# Editing an antibody Fv against a Cro/C1-type HTH domain

The target was a bacterial Cro/C1-type HTH DNA-binding domain-containing protein.

Target sequence: MTDVVALRKCIEDSGMTMVFISNKTGMLRETLYNRLSDKKSDFKASEIIKLSDVLGLSNKERDAIFFANESELNSRTEDEAKEVV

Starting Fv, numbered sequentially along each chain: VH: EVQLQESGPSLVKPSQTLSLTCSVTGDSITSKLFSWIRKFPGNKLEYMGYIYYDGETHYHPSLKSRISITRDTSKNQHYLQLSSVTTEDTATYYCANNLWAYWGEGTLVTVSA VL: DIVLTQSPATLSVTPGDSVSLSCRASQSVEKQLHWYQQKSHESPRLLIKYASTLDSGIPSRFSGSGSGTDFTLSINSVETEDFGMYFCQQNEDEPITFGGGTKLEIK

A model of the two together, with the target as the first chain:
Amino acid sequence: MTDVVALRKCIEDSGMTMVFISNKTGMLRETLYNRLSDKKSDFKASEIIKLSDVLGLSNKERDAIFFANESELNSRTEDEAKEVV
Amino acid sequence: EVQLQESGPSLVKPSQTLSLTCSVTGDSITSKLFSWIRKFPGNKLEYMGYIYYDGETHYHPSLKSRISITRDTSKNQHYLQLSSVTTEDTATYYCANNLWAYWGEGTLVTVSA
Amino acid sequence: DIVLTQSPATLSVTPGDSVSLSCRASQSVEKQLHWYQQKSHESPRLLIKYASTLDSGIPSRFSGSGSGTDFTLSINSVETEDFGMYFCQQNEDEPITFGGGTKLEIK
Repeated sequence: MTDVVALRKCIEDSGMTMVFISNKTGMLRETLYNRLSDKKSDFKASEIIKLSDVLGLSNKERDAIFFANESELNSRTEDEAKEVV
Repeated sequence: EVQLQESGPSLVKPSQTLSLTCSVTGDSITSKLFSWIRKFPGNKLEYMGYIYYDGETHYHPSLKSRISITRDTSKNQHYLQLSSVTTEDTATYYCANNLWAYWGEGTLVTVSA
Repeated sequence: DIVLTQSPATLSVTPGDSVSLSCRASQSVEKQLHWYQQKSHESPRLLIKYASTLDSGIPSRFSGSGSGTDFTLSINSVETEDFGMYFCQQNEDEPITFGGGTKLEIK
């Protein structure tokens, strides 16, 4: 499962434009926004690889973001949703 | 903590190339994007362009024919070259890390005959 | 280019007043809109990122709202240290652009 809150934070901290991320990943901006708005979004393997490359994620960071366990996600996203809004 | 410091000439003659250096200390593993921004007299800000961590550059279209942003990662330095300057290029030049996270102090460059 | 239009150009207030600054985008920038403060002889300082998130260390009297094309920076009970220039900036599309700024000055 994808930790969407952590992924959003990683994108935000990078300062990259959404058009740049869209071009590098081959994902439409609309698709990116839709995936980032859904707490339980799944990304395709090709998308995980390209997003990890664009963001310069280590294997540990990639796995923590895209292969998070559901119990940790539910606890974390409640706290992060309050902070992000 | 990341610190940035711009350096270079404060006076450049028209038609010459403006060359500035940004020195980065306190290196950050999260640095993905390195930018040059300038502030004109009258407080207008212009985002000139950036270099991405893989070396890809993106420039403001109005500057594309005159601008070069480069880096030397072994020295933690980034460079701006702006060719064929005119008095309209007089501005305070800033370097910034990750778009909005850390800004240098800025350096005033005057283009005058 | 996405044009960001800030209004008013100048806002004269007395400390203690509450104010709102506007930034309008020529096309939707979703929530990719950020606010900076710049005081005389200083570099710009990030206040609010992604329309409404206060940057670390920014006083809670600052707040941001909006999405799409219309954005507002609000300062509740302006303090003397708040006078200066305020800029909005978008990173939805390239080129990255700034608004023309609003000057907040003492009445």

All structures were predicted, and every binding outcome was computed from them rather than measured.

## CDR-L3, CDR-H1 and CDR-L1

The first candidate, VL D93->I, replaced a CDR-L3 aspartate that lay against target V19. Predicted affinity fell, and the starting design remained the incumbent. No reliable pose emerged to explain the loss, but a hydrophobic neighbor was evidently not reason enough for isoleucine here.

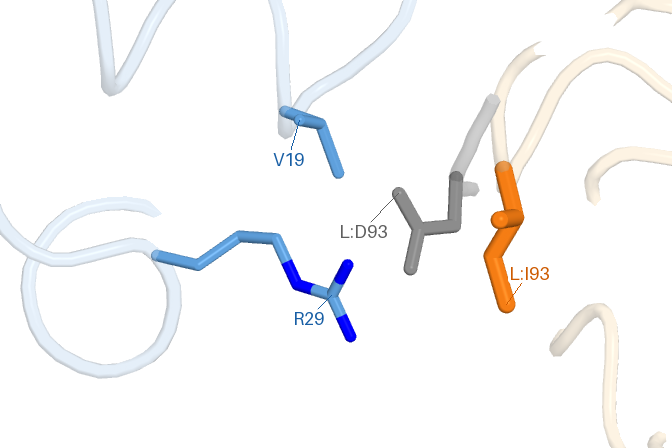
VL D93->I near target V19 and R29, with the old side chain gray, the new one orange and target residues blue. Here and below, any dashes link polar atoms that lie close in one sampled model; the text follows the consensus of the predictions, so the two can differ.

VH L33->G / VL D93->E removed a CDR-H1 leucine resting on target G15 and M16 and lengthened the acid beside V19. Predicted affinity was essentially unchanged, and neither edit was kept. VL E93 still touched V19, while the pose shifted and VH G33 made a backbone hydrogen bond with target D13, possibly offsetting the lost packing.

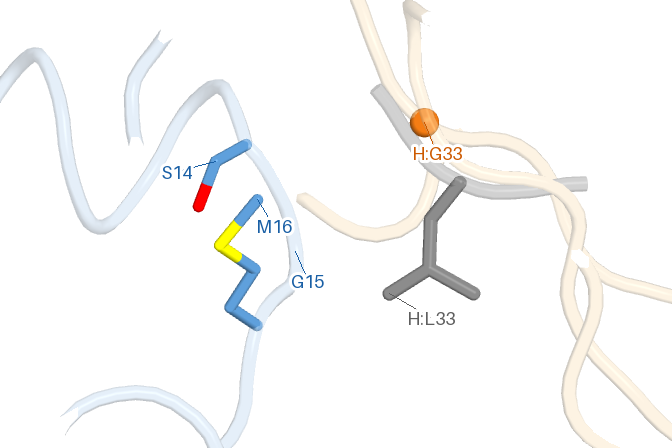
VH L33->G beside target S14, G15 and M16.

VL E30->Y / VL E92->Q altered two glutamates touching target Y33. VL E92 also hydrogen-bonded to Y33, formed a salt bridge with target R29 and made backbone bonds to V19 and R29. The pair was predicted to destabilize the complex greatly and was discarded. Its pose was uncertain. Glutamine cannot form a salt bridge, a plausible cause, though the two edits could not be separated.

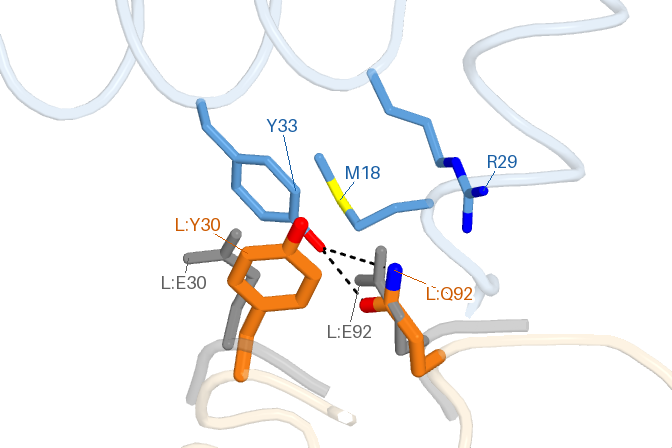
VL E30->Y / VL E92->Q near target M18, R29 and Y33.

## Around target E12, G15 and K24

VH Y50->R replaced a CDR-H2 tyrosine that only grazed target F20. Predicted affinity rose, making this candidate the incumbent. The arginine hydrogen-bonded to the backbone of target G15, and contacts rearranged nearby, with VH Y53 gaining M16 as VH K32 lost S14. A long hydrogen-bond donor probably suited the accessible backbone of this glycine-containing loop.

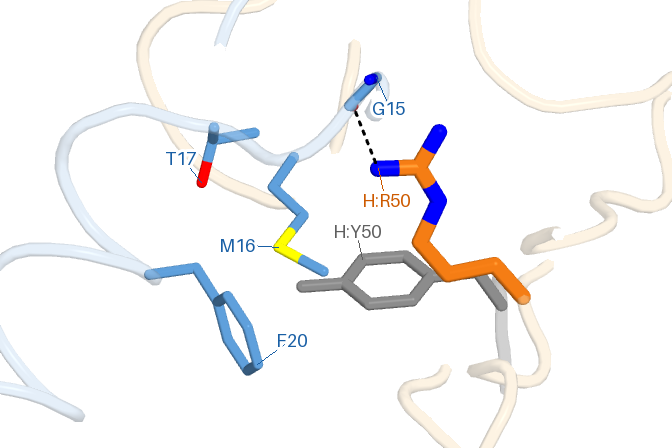
VH Y50->R with target G15, M16, T17 and F20.

VH E56->D shortened the CDR-H2 acid that paired with target K24. The edit was computed to be neutral and was not adopted. Aspartate scarcely reached the lysine, and VH H58 lost target F20, suggesting that these contacts contributed little.

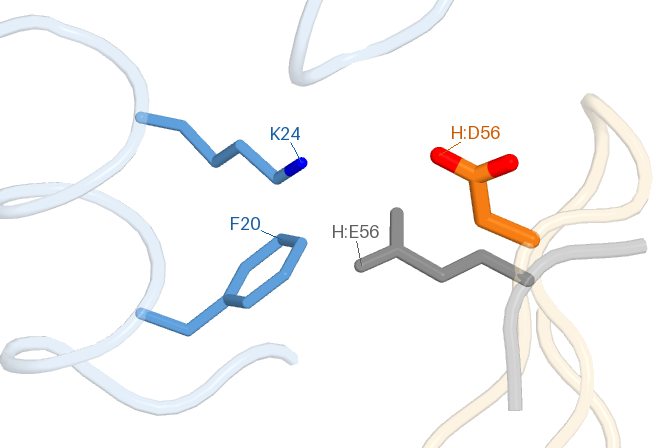
VH E56->D near target F20 and K24.

In CDR-L3, VL N91->Y replaced an asparagine hydrogen-bonded to the backbone of target G15. This was computed to be unfavorable, so the incumbent stood. Tyrosine lost the bond and merely brushed target M16, T17 and M18. The site seemed to need a well-placed donor more than added bulk.

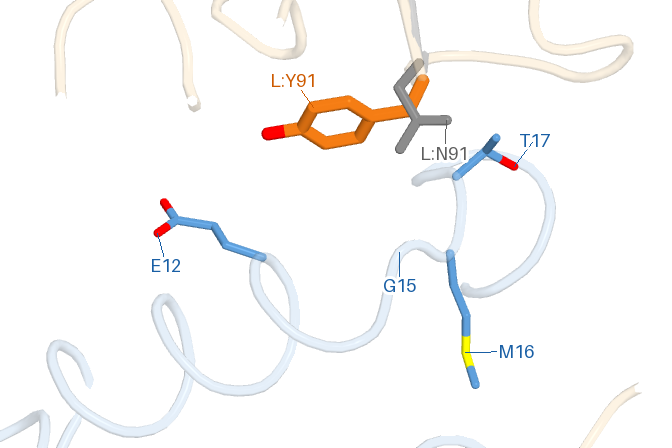
VL N91->Y with target E12, G15, M16 and T17.

VL Y50->G removed a CDR-L2 ring that packed against target E12 and hydrogen-bonded to its backbone. Predicted affinity held steady, and the tyrosine stayed. Glycine bonded to E12 through its own backbone, while VL K49 gained contact with E12 and a salt bridge to target D13, which may have compensated.

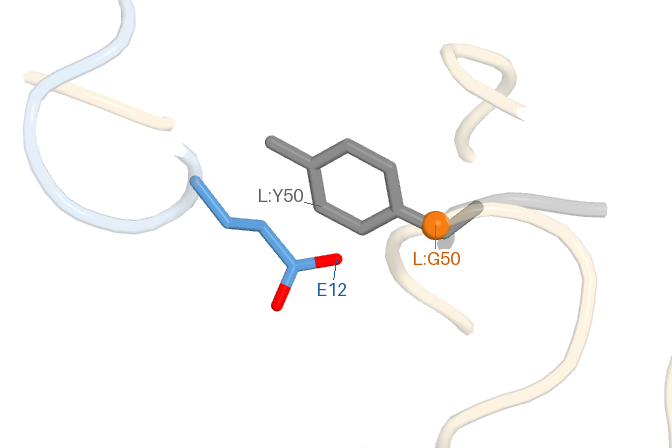
VL Y50->G beside target E12.

## Target R29 and the G15 and G56 loops

VL E92->S tested the glutamate alone. In the incumbent it paired with target R29, packed and hydrogen-bonded with Y33, and bonded backbone to backbone with M18 and V19. Predicted affinity fell sharply, and the edit was rejected. Serine was left with just a backbone hydrogen bond to R29. Together with the earlier glutamine candidate, this suggested that the acid anchored this part of CDR-L3.

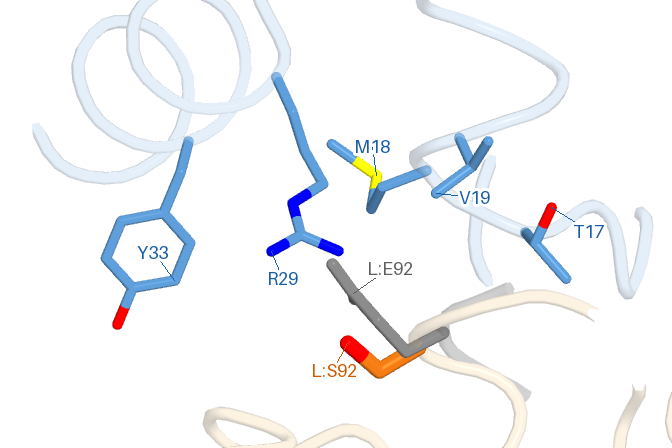
VL E92->S among target T17, M18, V19, R29 and Y33.

VL N91->D exchanged the amide bonded to target G15 for a similarly sized acid. It was predicted to destabilize the complex severely and was set aside. Aspartate barely met target T17 and M18, and the bonds from VH Y53 to target G56 and VL Y50 to target E12 also disappeared. A carboxylate cannot donate to a backbone carbonyl and may repel it, which could explain the heavy cost.

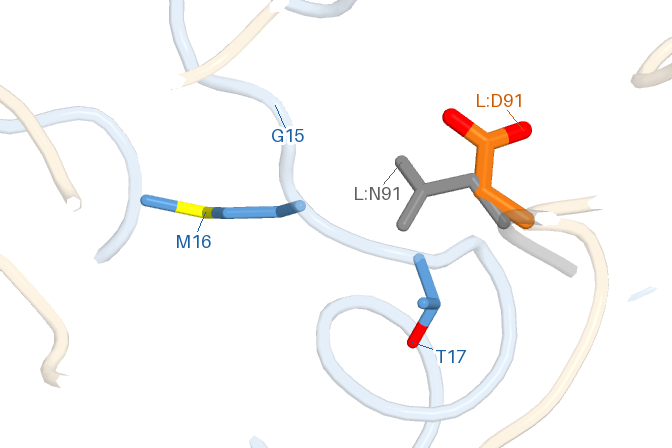
VL N91->D near target G15, M16 and T17.

VH Y53->W enlarged a CDR-H2 ring that touched target M16, L55 and G56 and hydrogen-bonded to the backbone of D53, V54 and G56. The computed effect was negligible, leaving the incumbent in place. Tryptophan retained only the M16 contact, so the tyrosine's bonds apparently mattered less than they looked.

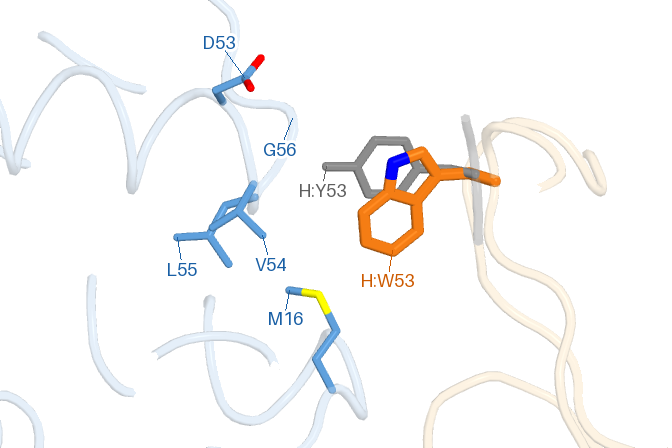
VH Y53->W with target M16, D53, V54, L55 and G56.

VH L33->R put a long, charged side chain where leucine rested on target G15. The candidate was computed to be strongly unfavorable and was dropped. No dependable pose was found. Since glycine had been tolerated in a paired edit, crowding or buried charge seemed likelier causes than the loss of leucine itself.

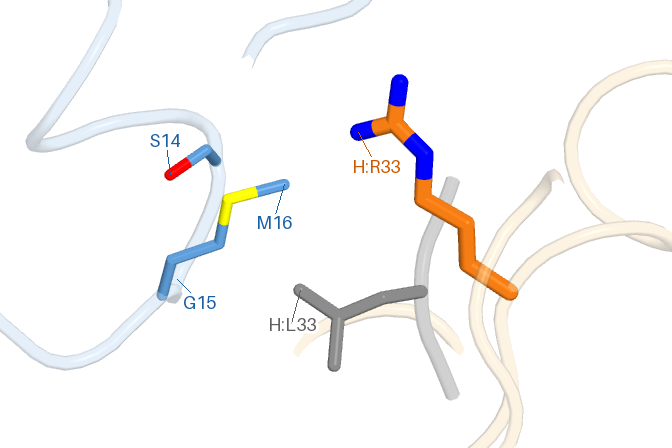
VH L33->R overlaid on the incumbent's pose, with target S14, G15 and M16.

## Target M18, Y33 and the CDR-H2 contacts

VL Q32->R lengthened a CDR-L1 residue lying against target M18. The edit was predicted to stabilize the complex and joined VH R50 in the incumbent. Arginine preserved the M18 contact and added a hydrogen bond to the target M16 backbone, while VL E94 regained T17. It probably helped by combining packing along its stem with a donor at its tip.

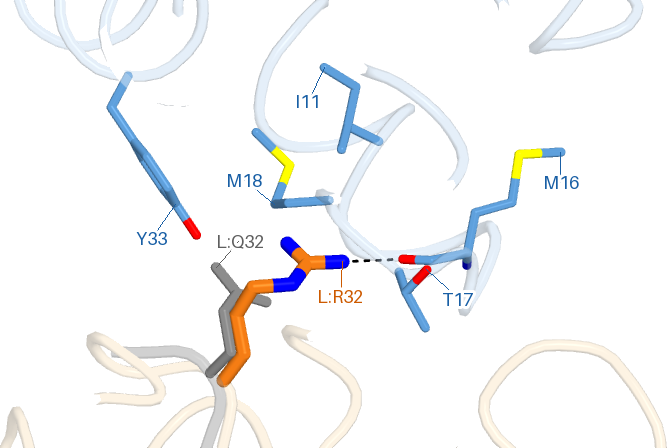
VL Q32->R among target I11, M16, T17, M18 and Y33.

VH Y53->H / VL E30->Y changed both a tyrosine touching target M16 and bonded along the D53 to G56 backbone, and the glutamate against target Y33. Predicted affinity rose, and both edits were carried forward. Histidine touched only G56, VL Y30 packed against Y33, and VL E94 lost T17. Aromatic packing may have helped, but neither edit was tested alone. The result did show that VL Y30 was acceptable in a design retaining VL E92.

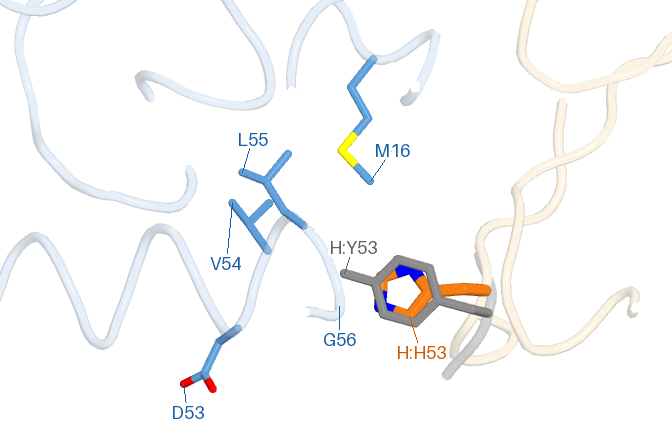
VH Y53->H with target M16, D53, V54, L55 and G56.

VH E56->D again shortened the partner of target K24, now in the updated incumbent. Predicted affinity hardly moved, and glutamate was retained. This time aspartate kept the salt bridge. Getting the same outcome with and without that bridge suggested it was a minor contributor.

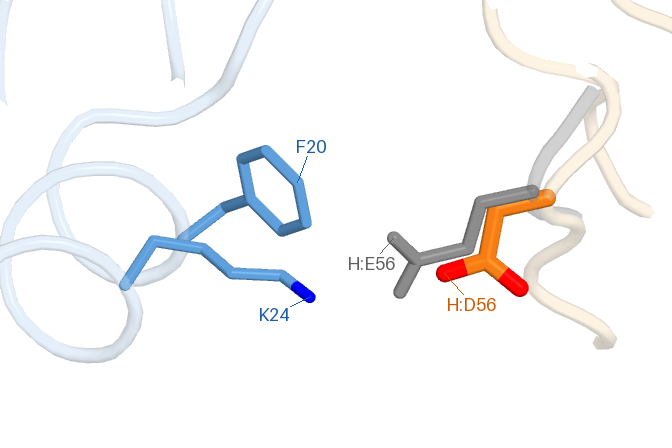
VH E56->D beside target F20 and K24.

VL R32->W replaced the arginine that packed on target M18 and bonded to the M16 backbone. The swap was computed to be unfavorable, and arginine stayed. Tryptophan spread across target I11, T17, M18 and Y33, but the hydrogen bond vanished and VL E92 stopped packing against Y33. Broader contact apparently could not replace those specific interactions.

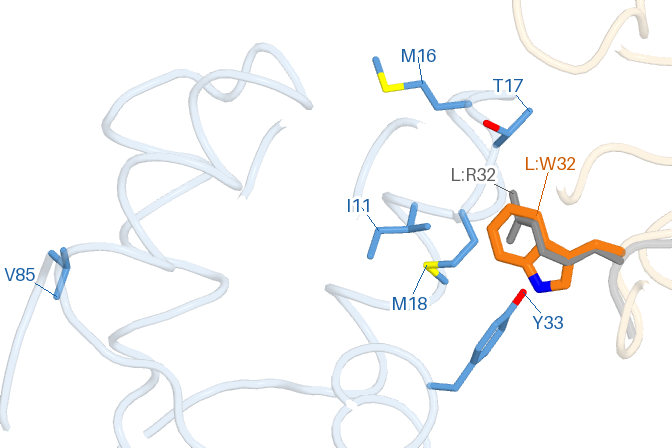
VL R32->W among target I11, M16, T17, M18, Y33 and V85.

## The VH side of target D13 to M16

VH R50->K kept the positive charge of the residue bonded to the target G15 backbone. Predicted affinity fell, so the incumbent was unchanged. Lysine missed G15 and only skimmed target T17. Arginine's reach and hydrogen-bonding geometry therefore seemed to matter more than charge alone.

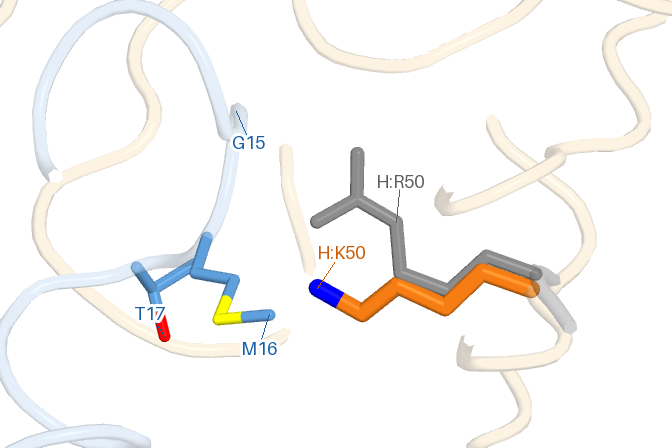
VH R50->K near target G15, M16 and T17.

VH L33->Q / VL Y30->L changed residues packed against target M16 and Y33, respectively. The pair was predicted to destabilize the complex greatly and was not kept. Both replacements touched the same partners, but VL E92 lost its backbone bonds to target M18 and V19. That disturbance may explain the drop, though it could not be assigned to either edit.

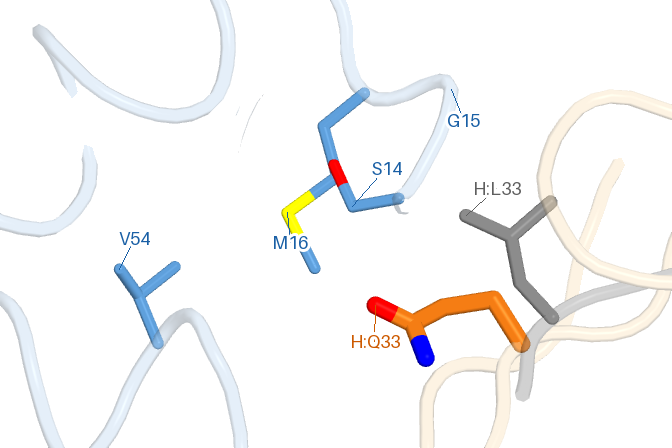
VH L33->Q with target S14, G15, M16 and V54.

VH N98->S shortened a CDR-H3 residue hydrogen-bonded to the target D13 backbone. It was computed to be neutral, and asparagine remained. Serine made the same bond, suggesting that either small polar side chain could serve.

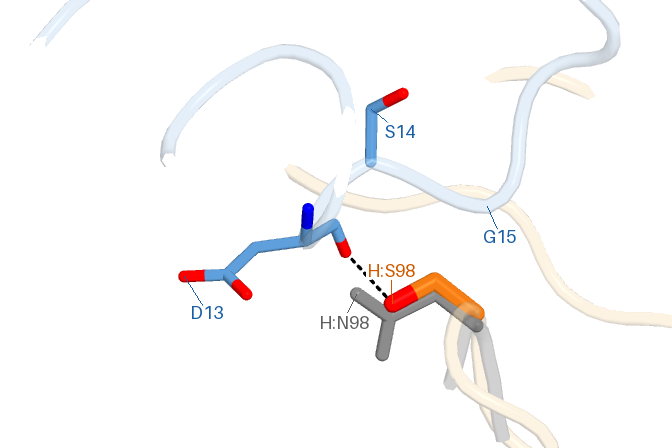
VH N98->S beside target D13, S14 and G15.

## The interface as a whole

The best design carried VH Y50->R / VH Y53->H / VL E30->Y / VL Q32->R. Its predicted affinity was far above that of the start, and its interface was modelled with confidence.

Final sequence: VH: EVQLQESGPSLVKPSQTLSLTCSVTGDSITSKLFSWIRKFPGNKLEYMGRIYHDGETHYHPSLKSRISITRDTSKNQHYLQLSSVTTEDTATYYCANNLWAYWGEGTLVTVSA VL: DIVLTQSPATLSVTPGDSVSLSCRASQSVYKRLHWYQQKSHESPRLLIKYASTLDSGIPSRFSGSGSGTDFTLSINSVETEDFGMYFCQQNEDEPITFGGGTKLEIK

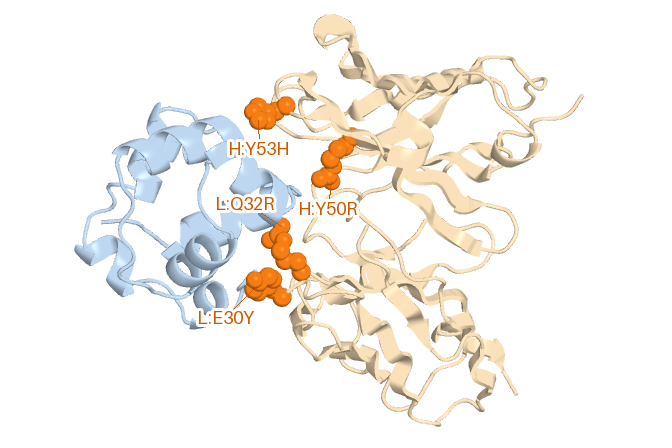
The final complex, with the target pale blue, the binder pale orange and side chains that differ from the start as orange spheres.

The predictions favored well-placed hydrogen-bond donors facing the target's G15 and M16 backbone: arginine at VH 50, asparagine at VL 91 and arginine at VL 32, which also packed against M18. They strongly favored glutamate at VL 92, where it engaged target R29 and Y33 while its backbone paired with M18 and V19. Tyrosine at VL 30 and histidine at VH 53 were supported only as a pair.

There was more freedom at VH 53, VH 56, VH 98 and VL 50, where some substitutions left predicted affinity unchanged. The models argued against an acid at VL 91, losing the acid at VL 92, lysine at VH 50, isoleucine at VL 93, and arginine or possibly other long polar residues at VH 33. Above all, they disfavored giving up a hydrogen bond to the target's G15 or M16 backbone, even for a large ring that touched more of the surface.